A loop phenylalanine, directly following another in the sequence, was the most distinctive residue of this site on superoxide dismutase. The designed partner was a helical minibinder of 85 residues. All structures and binding effects here were computed, not measured, and could be mistaken.

Target: MIDCCKITKKTKKCFRKSDKKIFSLPRRFTKKKCIEGSVKGFTMQSYCEPFKDCINQKGGNKFLKNTINAVCVLHYNNNNVTGTINFTQEKDKVKVSYNITGLKDGKHGFHVHEYGDLTDECNSACSHFNPDNTNHGGRNSKERHVGDLGNIISKKKLAKGYFYDKIISLDFFSKNCIIGRSIIIHDGEDDLGKGKGEKKEESLKTGNAGKRLACGVIGLKK

Starting binder: QLISEEEFRERARELIRQIEETAAQNRNPDELARRLLRGLRIYLAVASPRERPHVRSLIRHLERYFRNPDARRFERLARILRRRL

Predicted complex (target, then binder):
């Protein structure tokens, strides 16, 4: 009896290697649809059971067997800014969740910097992570650094929320992998590359976000 | 584990194929090879004890290549990567 991960169009029964359970074919959803994740909910679980172990066997492997998680604990600061940022790799995007206290009210630049080197506080982290050598922008700008995650907003000294980003990655082999780099929170608002006049040159580099208030290394999370 | 040994090998082989394709098209493969090196360094942190010596060996070959990259050293590197993965 053929492995459910190796079926052809003519296969009428298959077995799942992990538990040797036998399944009848065809199912309501194809192997391809189950692996691509285009089917959702309880019905997806039921009809996709023969293929649950196949996700990691697809050639070219554009998805991960397990979700990669990362975390940044804000450590190097002199400004009583503390908190954590959690990162979860979803299929084609990263969920960025933050819970940060101690920031003055308003918008604060929020960026991935190239190095997780914090030997000189936040300065040794160097510039925004910019593997494509582009100009600075906001998270939703067509032109941005990979590390350009826009602003977070503090109210009553609390910045708590989440967003999704399709540019950064937790994939070890991605050009845009942020693991081992740093998060830096700035004193000022990132102008998102829209600075004018005398501020234009710096806007395209840093967004005029000002001093580096707090930073931490982005590490793998258990 | 964050990534299985099988998943690591599949991802690494795909990148090696792209490295070799780039070189065959007379284009510089070094950016892709640096991406492989960085990914291997990250994987080393979570690799099993059984896998670690193998991963370290791959890293050392890539590091040796980058000390003085040229076409002959790349050809040697590519043979090692293909054989080991």
């Amino acid at each position: 009896m053929i492995d459910c991960c190796k079926i052809t169009k003519k296969t009428k029964k298959c077995f799942r290697k992990s538990d040797k359970k036998i399944f009848s074919l065809p199912r309501r959803f194809t192997k391809k649809k189950c692996i691509e994740g285009s089917v959702k909910g309880f019905t997806m679980q039921s009809y996709c059971e023969p293929f649950k172990d196949c996700i990691n066997q697809k050639g070219g492997n554009k998805f991960l067997k397990n979700t990669i998680n990362a975390v940044c604990v804000l450590h190097y600061n002199n400004n009583n800014v503390t908190g954590t940022i959690n990162f979860t790799q979803e299929k084609d995007k990263v969920k960025v969740s933050y819970n940060i206290t101690g920031l003055k009210d308003g918008k604060h630049g929020f960026h991935v910097h190239e190095y997780g080197d914090l030997t000189d506080e936040c300065n040794s982290a160097c510039s925004h992570f910019n593997p494509d050598n582009t100009n600075h922008g906001g998270r939703n700008s067509k032109e941005r650094h990979v590390g350009d995650l826009g602003n977070i907003i503090s109210k009553k000294k609390l910045a708590k929320g989440y967003f999704y980003d399709k540019i950064i990655s937790l994939d070890f082999f991605s050009k845009n992998c942020i693991i081992g780099r740093s998060i830096i929170i700035h004193d000022g608002e990132d102008d998102l590359g829209k600075g004018k006049g005398e501020k234009k040159e710096e806007s395209l580099k840093t967004g005029n976000a000002g001093k580096r208030l707090a930073c931490g290394v982005i590490g793998l999370k258990k | 584990q964050l990534i299985s040994e099988e998943e690591f090998r599949e991802r690494a082989r795909e990148l090696i194929r792209q490295i070799e394709e780039t070189a065959a098209q007379n284009r510089n493969p070094d950016e892709l090879a640096r991406r492989l090196l960085r990914g291997l360094r990250i994987y080393l942190a979570v690799a099993s004890p059984r896998e670690r010596p193998h991963v370290r060996s791959l890293i050392r070959h890539l590091e040796r290549y980058f000390r003085n990259p040229d076409a002959r050293r790349f050809e040697r590197l590519a043979r090692i990567l293909r054989r080991r993965l």

At the start, the binder's Phe8, Arg11, Ala12 and Leu15 (helix 1) and Arg35 and Leu36 (helix 2) surrounded that residue, target Phe173. Binder Ile42 and Tyr43 lay against target Phe172. All swaps were in the binder, and residues numbered above 85 belong to the target.

## Mutant 1: positions 14 and 36

With glutamate 14 to isoleucine and leucine 36 to serine, engagement was predicted to be severely impaired. Glu14 had made no stable contact, but Leu36 had rested on target Phe173, and a small, polar serine would cover that ring poorly. No reliable pose emerged, so the starting design remained the current lead.

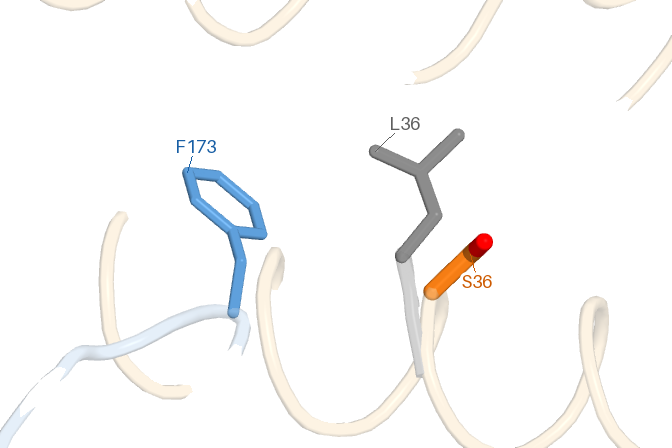
Leucine 36 to serine on the earlier pose, near target Phe173, with the old side chain gray, the new orange and target residues blue. Each close-up shows one of several predicted models, with close polar atoms joined by dashes; some don't hold up in repeat predictions, and the text doesn't count them.

## Mutant 2: positions 6 and 7

The modeled complex suggested that glutamate 6 to aspartate and glutamate 7 to lysine left binding about the same. Position 6 stayed free of the target, while position 7 lost its contact with target Lys65 as the pose shifted. That contact seemed dispensable, and the current lead stood.

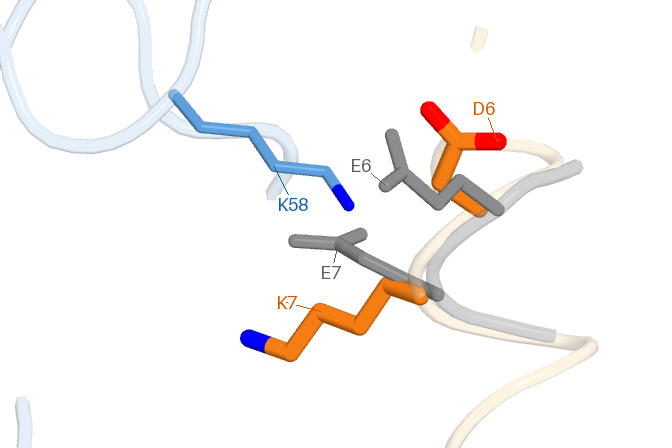
Glutamate 6 to aspartate and glutamate 7 to lysine, with target Lys58.

## Mutant 3: positions 11 and 36

The predicted outcome of arginine 11 to proline and leucine 36 to lysine was a large loss of binding. Both original residues had touched target Phe173, and Arg11 had formed a salt bridge with Asp171. Proline could disrupt helix 1, and lysine could bury a charge. Either might explain the lack of a credible pose, and both were dropped.

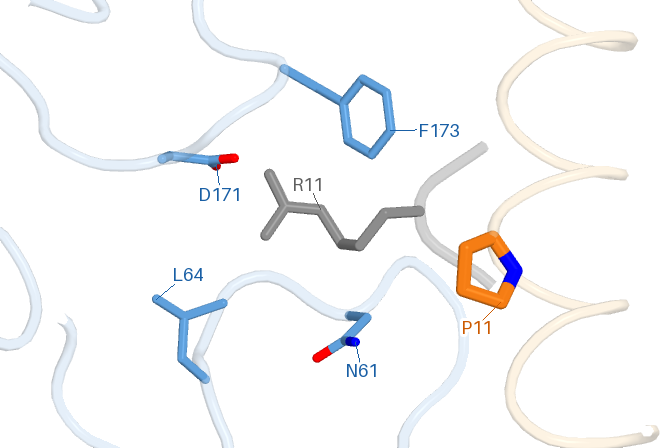
Arginine 11 to proline on the earlier pose, near target Asp171 and Phe173.

## Mutant 4: positions 2 and 3

With leucine 2 to alanine and isoleucine 3 to tyrosine introduced, predicted affinity rose. These N-terminal loop residues had only grazed target Asn66 and Phe172, respectively. In a shifted pose, Ala2 met target Ile68, while Tyr3 lay against target Ile68 and Phe172 and hydrogen-bonded to Asp171 and the Phe172 backbone. Binder Leu40 also reached Phe173.

Tyrosine's ring and hydroxyl plausibly suited this partly greasy, partly polar patch, though the swaps were not separated. This became the current lead.

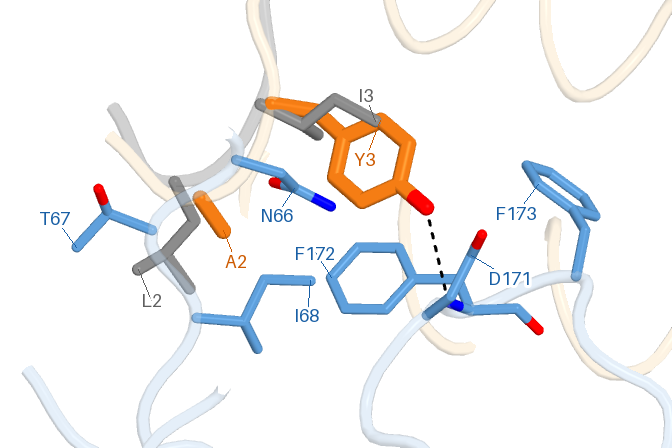
Leucine 2 to alanine and isoleucine 3 to tyrosine, with target Ile68, Asp171 and Phe172.

## Mutant 5: positions 11 and 15

The variant with arginine 11 to lysine and leucine 15 to phenylalanine lost predicted affinity. Lys11 kept the salt bridge to target Asp171, and both positions still touched Phe173. However, the pose moved, and binder Arg35 and Leu40 stopped packing against Phe173, although Arg35 gained a hydrogen bond to its backbone. Poorer coverage of the ring may have been the cost. The current lead was kept.

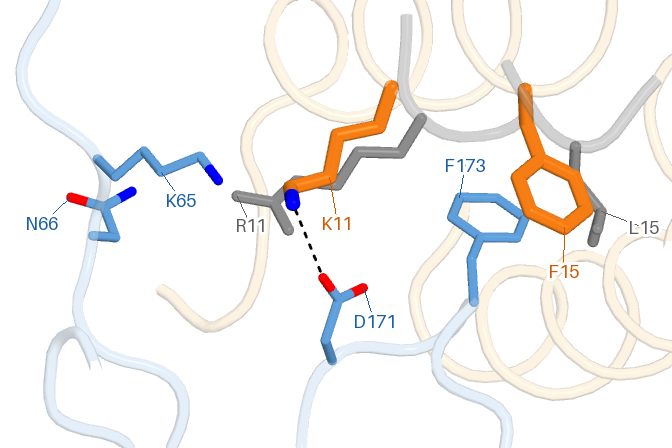
Arginine 11 to lysine and leucine 15 to phenylalanine, with target Asp171 and Phe173.

## Mutant 6: positions 31 and 39

After glutamate 31 to valine and glycine 39 to methionine, the modeled interface was plausibly far less stable. Glu31 had no persistent contact, whereas Gly39 had brushed target Phe172 and Phe173. Methionine probably needed room that helix 2 lacked there. The mutant gave no dependable pose and was set aside.

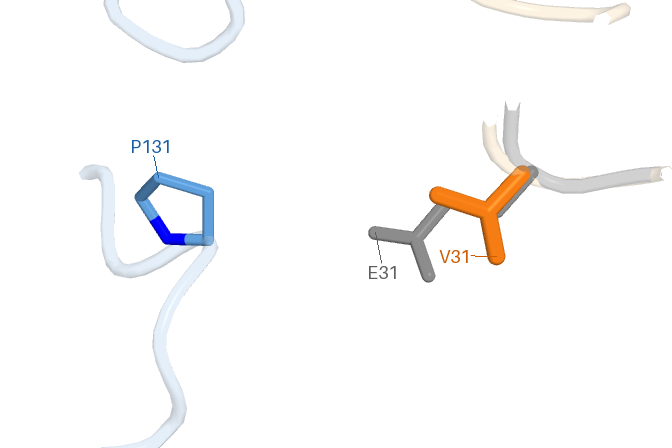
Glutamate 31 to valine on the earlier pose, near target Pro131.

## Mutant 7: positions 6 and 40

Once the binder took on glutamate 6 to tryptophan and leucine 40 to tryptophan, its predicted engagement was impaired. Previously idle, position 6 now reached target Gln45, Lys52 and Ile55, and Trp40 touched Phe173 as leucine had. Binder Arg35 gained a hydrogen bond to the Phe173 backbone, but binder Val46 lost Phe172. The added bulk perhaps shifted the binder into a poorer fit, and neither swap was retained.

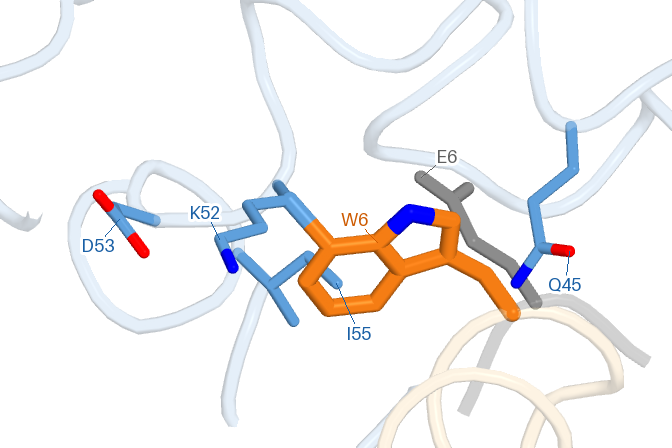
Glutamate 6 to tryptophan, with target Gln45, Lys52 and Ile55.

## Mutant 8: positions 7 and 81

Modeling suggested that glutamate 7 to glutamine and leucine 81 to glutamate made no real difference to binding. Glu7 had skimmed target Phe63 through Asn66, and Gln7 skimmed only target Leu64 after a pose shift. Position 81, in helix 4, made no steady contact either way. Both appeared peripheral, and the current lead was unchanged.

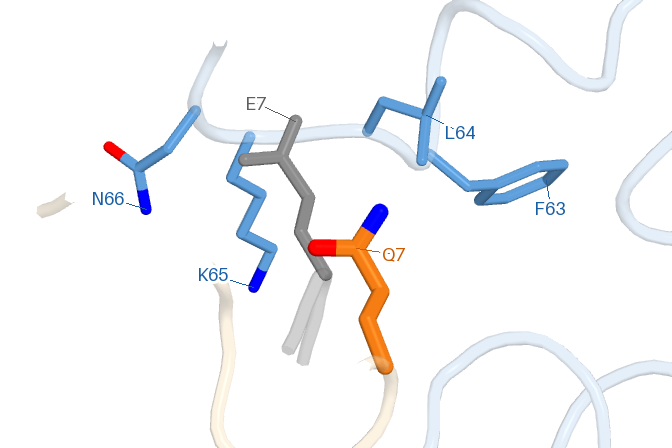
Glutamate 7 to glutamine, with target Phe63, Leu64, Lys65 and Asn66.

## Mutant 9: positions 10 and 12

For glutamate 10 to aspartate and alanine 12 to methionine, the computed outcome was a steep loss of binding, without a convincing pose. Glu10 had held no contact, and Ala12 had lightly touched target Phe173. Methionine may have crowded that ring, though aspartate also favors helices less than glutamate. Neither was carried forward.

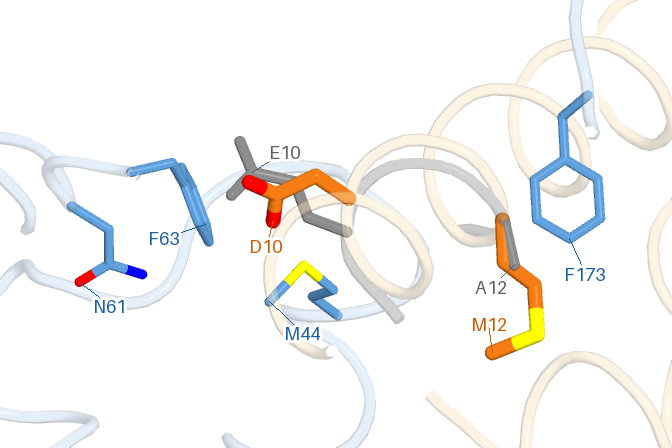
Glutamate 10 to aspartate and alanine 12 to methionine on the earlier pose, near target Phe63 and Phe173.

## Mutant 10: positions 11 and 42

With arginine 11 to histidine and isoleucine 42 to tryptophan in place, predicted affinity fell sharply. Arg11 had engaged target Asp171 and Phe173, and Ile42 had nestled against Phe172, Ile179 and Leu220. Tryptophan was probably too large for that hydrophobic niche, though histidine may have contributed. No pose could be trusted, and the current lead stayed.

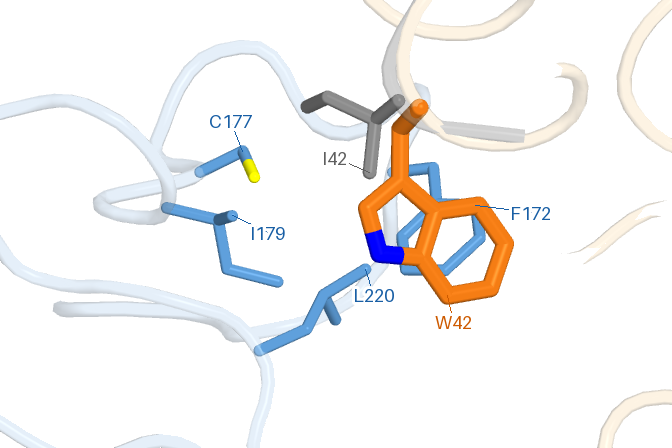
Isoleucine 42 to tryptophan on the earlier pose, near target Phe172, Ile179 and Leu220.

## Mutant 11: positions 11 and 45

The variant carrying arginine 11 to isoleucine and alanine 45 to leucine gained predicted affinity. Ile11 gave up the salt bridge to target Asp171 but lay against target Phe63 and Phe173. Leu45 packed against Leu220, which alanine had scarcely reached, and the shifted pose brought binder Tyr3 onto target Leu64.

The salt bridge was evidently not essential, and the added hydrophobic contact plausibly outweighed it. The pair entered the current lead together.

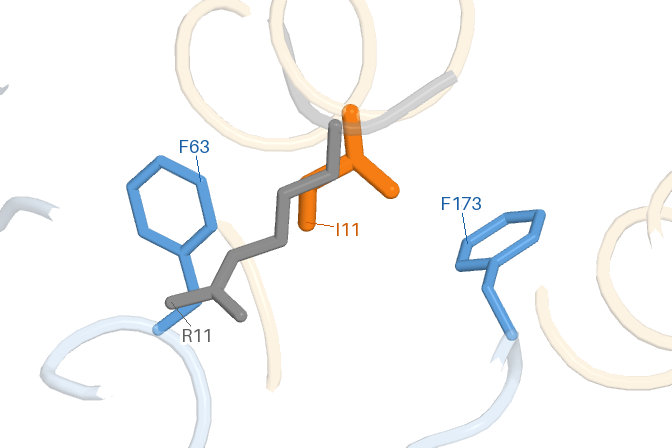
Arginine 11 to isoleucine, with target Phe63 and Phe173.

## Mutant 12: positions 38 and 42

The predicted interface after arginine 38 to tryptophan and isoleucine 42 to leucine was much less stable, with no reliable pose. Arg38 had hydrogen-bonded to the backbone of target Ile179 and leaned on Arg181 despite their like charges. Ile42 had contacted Phe172 and Ile179. Losing that bond or altering the branching at 42 could each have spoiled the fit, and both swaps were discarded.

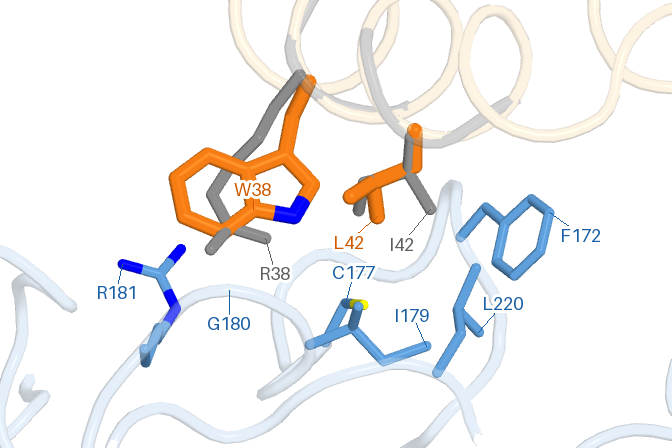
Arginine 38 to tryptophan and isoleucine 42 to leucine on the earlier pose, near target Phe172, Ile179 and Arg181.

## Mutant 13: positions 1 and 42

When the binder took on glutamine 1 to glycine and isoleucine 42 to tryptophan, its expected engagement was badly impaired. Gln1 had only grazed target Thr67, making overcrowding against Phe172 and Ile179 the likelier cause, consistent with the earlier Trp42 mutant. No convincing pose appeared, and the current lead held.

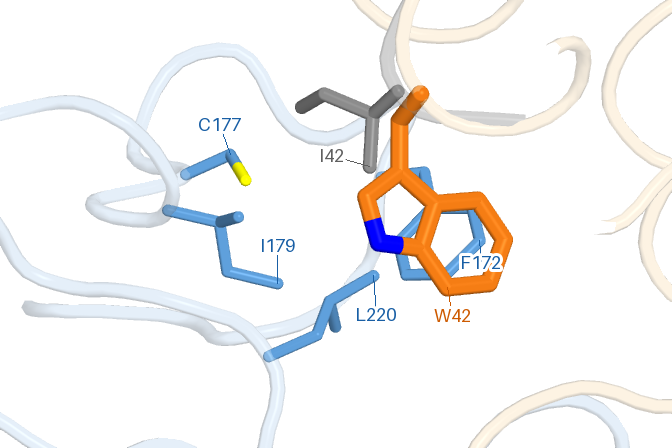
Isoleucine 42 to tryptophan on the earlier pose, beside target Phe172, Cys177 and Ile179.

## Mutant 14: positions 15 and 27

The model suggested that leucine 15 to phenylalanine and arginine 27 to glycine tightened binding. Leu15 had touched target Phe173, and in a shifted pose Phe15 also reached target Phe42. Loop position 27 made no stable contact with either residue in place.

Phe15 had accompanied a predicted loss alongside Lys11, so its value may have depended on neighboring Ile11, or Gly27 may have helped indirectly. This became the current lead.

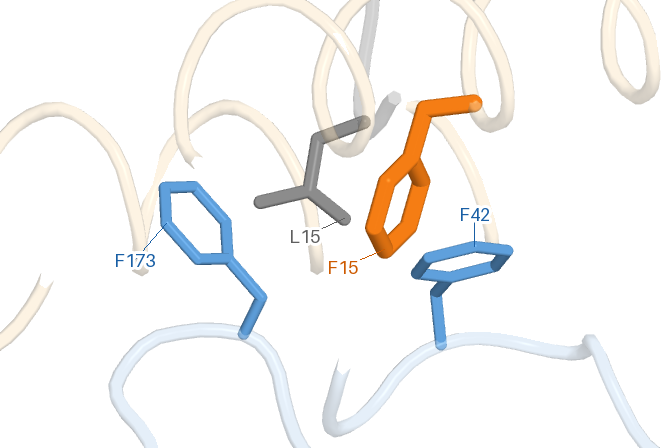
Leucine 15 to phenylalanine, with target Phe42 and Phe173.

## Mutant 15: positions 18 and 35

Glutamine 18 to isoleucine with arginine 35 to lysine brought a large predicted loss of binding and no credible pose. Gln18 had no lasting contact, while Arg35 had hydrogen-bonded to the target Phe173 backbone and lain along Lys175. Lysine kept the charge but perhaps lacked the reach and bonding geometry, although Ile18 could share the blame. The current lead remained.

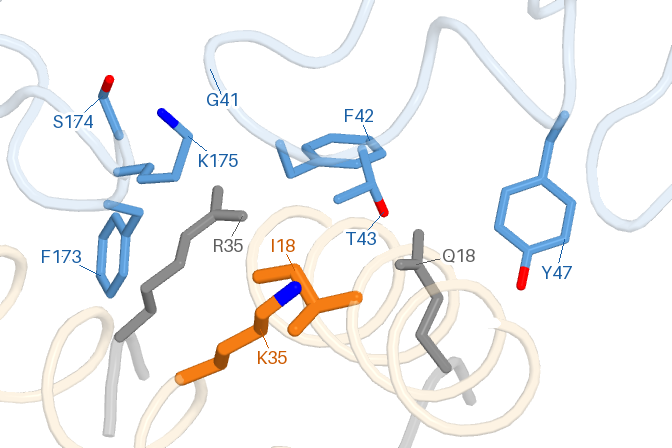
Glutamine 18 to isoleucine and arginine 35 to lysine on the earlier pose, near target Phe42, Phe173 and Lys175.

## What the target wanted

Mutant 14 was the best design overall, with a confidently modeled interface and far better predicted binding than the start. It carried Ala2, Tyr3, Ile11, Phe15, Gly27 and Leu45.

Final binder: QAYSEEEFREIAREFIRQIEETAAQNGNPDELARRLLRGLRIYLLVASPRERPHVRSLIRHLERYFRNPDARRFERLARILRRRL

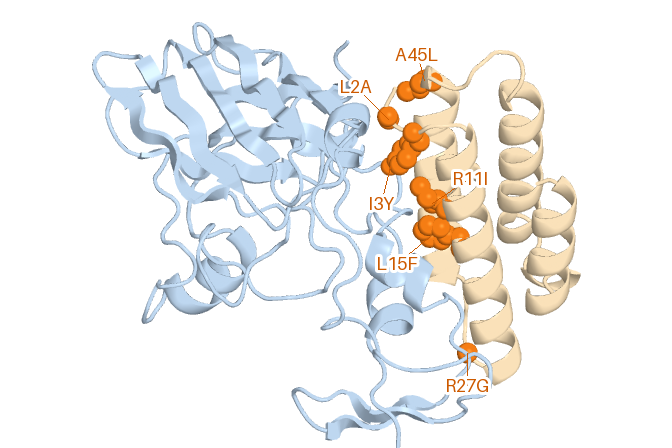
The final complex, with the target pale blue, the binder pale orange and side chains that differ from the start as orange spheres.

The predictions favored a hydrophobic collar around target Phe173, built from binder Phe8, Ile11, Phe15, Leu36 and Leu40, with Ile11 and Phe15 extending to target Phe42. Binder Ile42, Tyr43 and Val46 covered Phe172, and Leu45 reached Leu220. At the edges, they favored a tyrosine at 3, able both to pack and to hydrogen-bond, and arginines at 35 and 38 bonding to the target backbone. Binder positions 7 and 81 appeared tolerant.

With the caution that swaps always came in pairs, the predictions argued against bulk at binder positions 12, 39 and 40, polar residues at 36, proline at 11, and replacing Ile42 or either of those arginines. Close-fitting nonpolar side chains around the target's adjacent phenylalanines seemed to matter more than sheer size or the salt bridge to Asp171.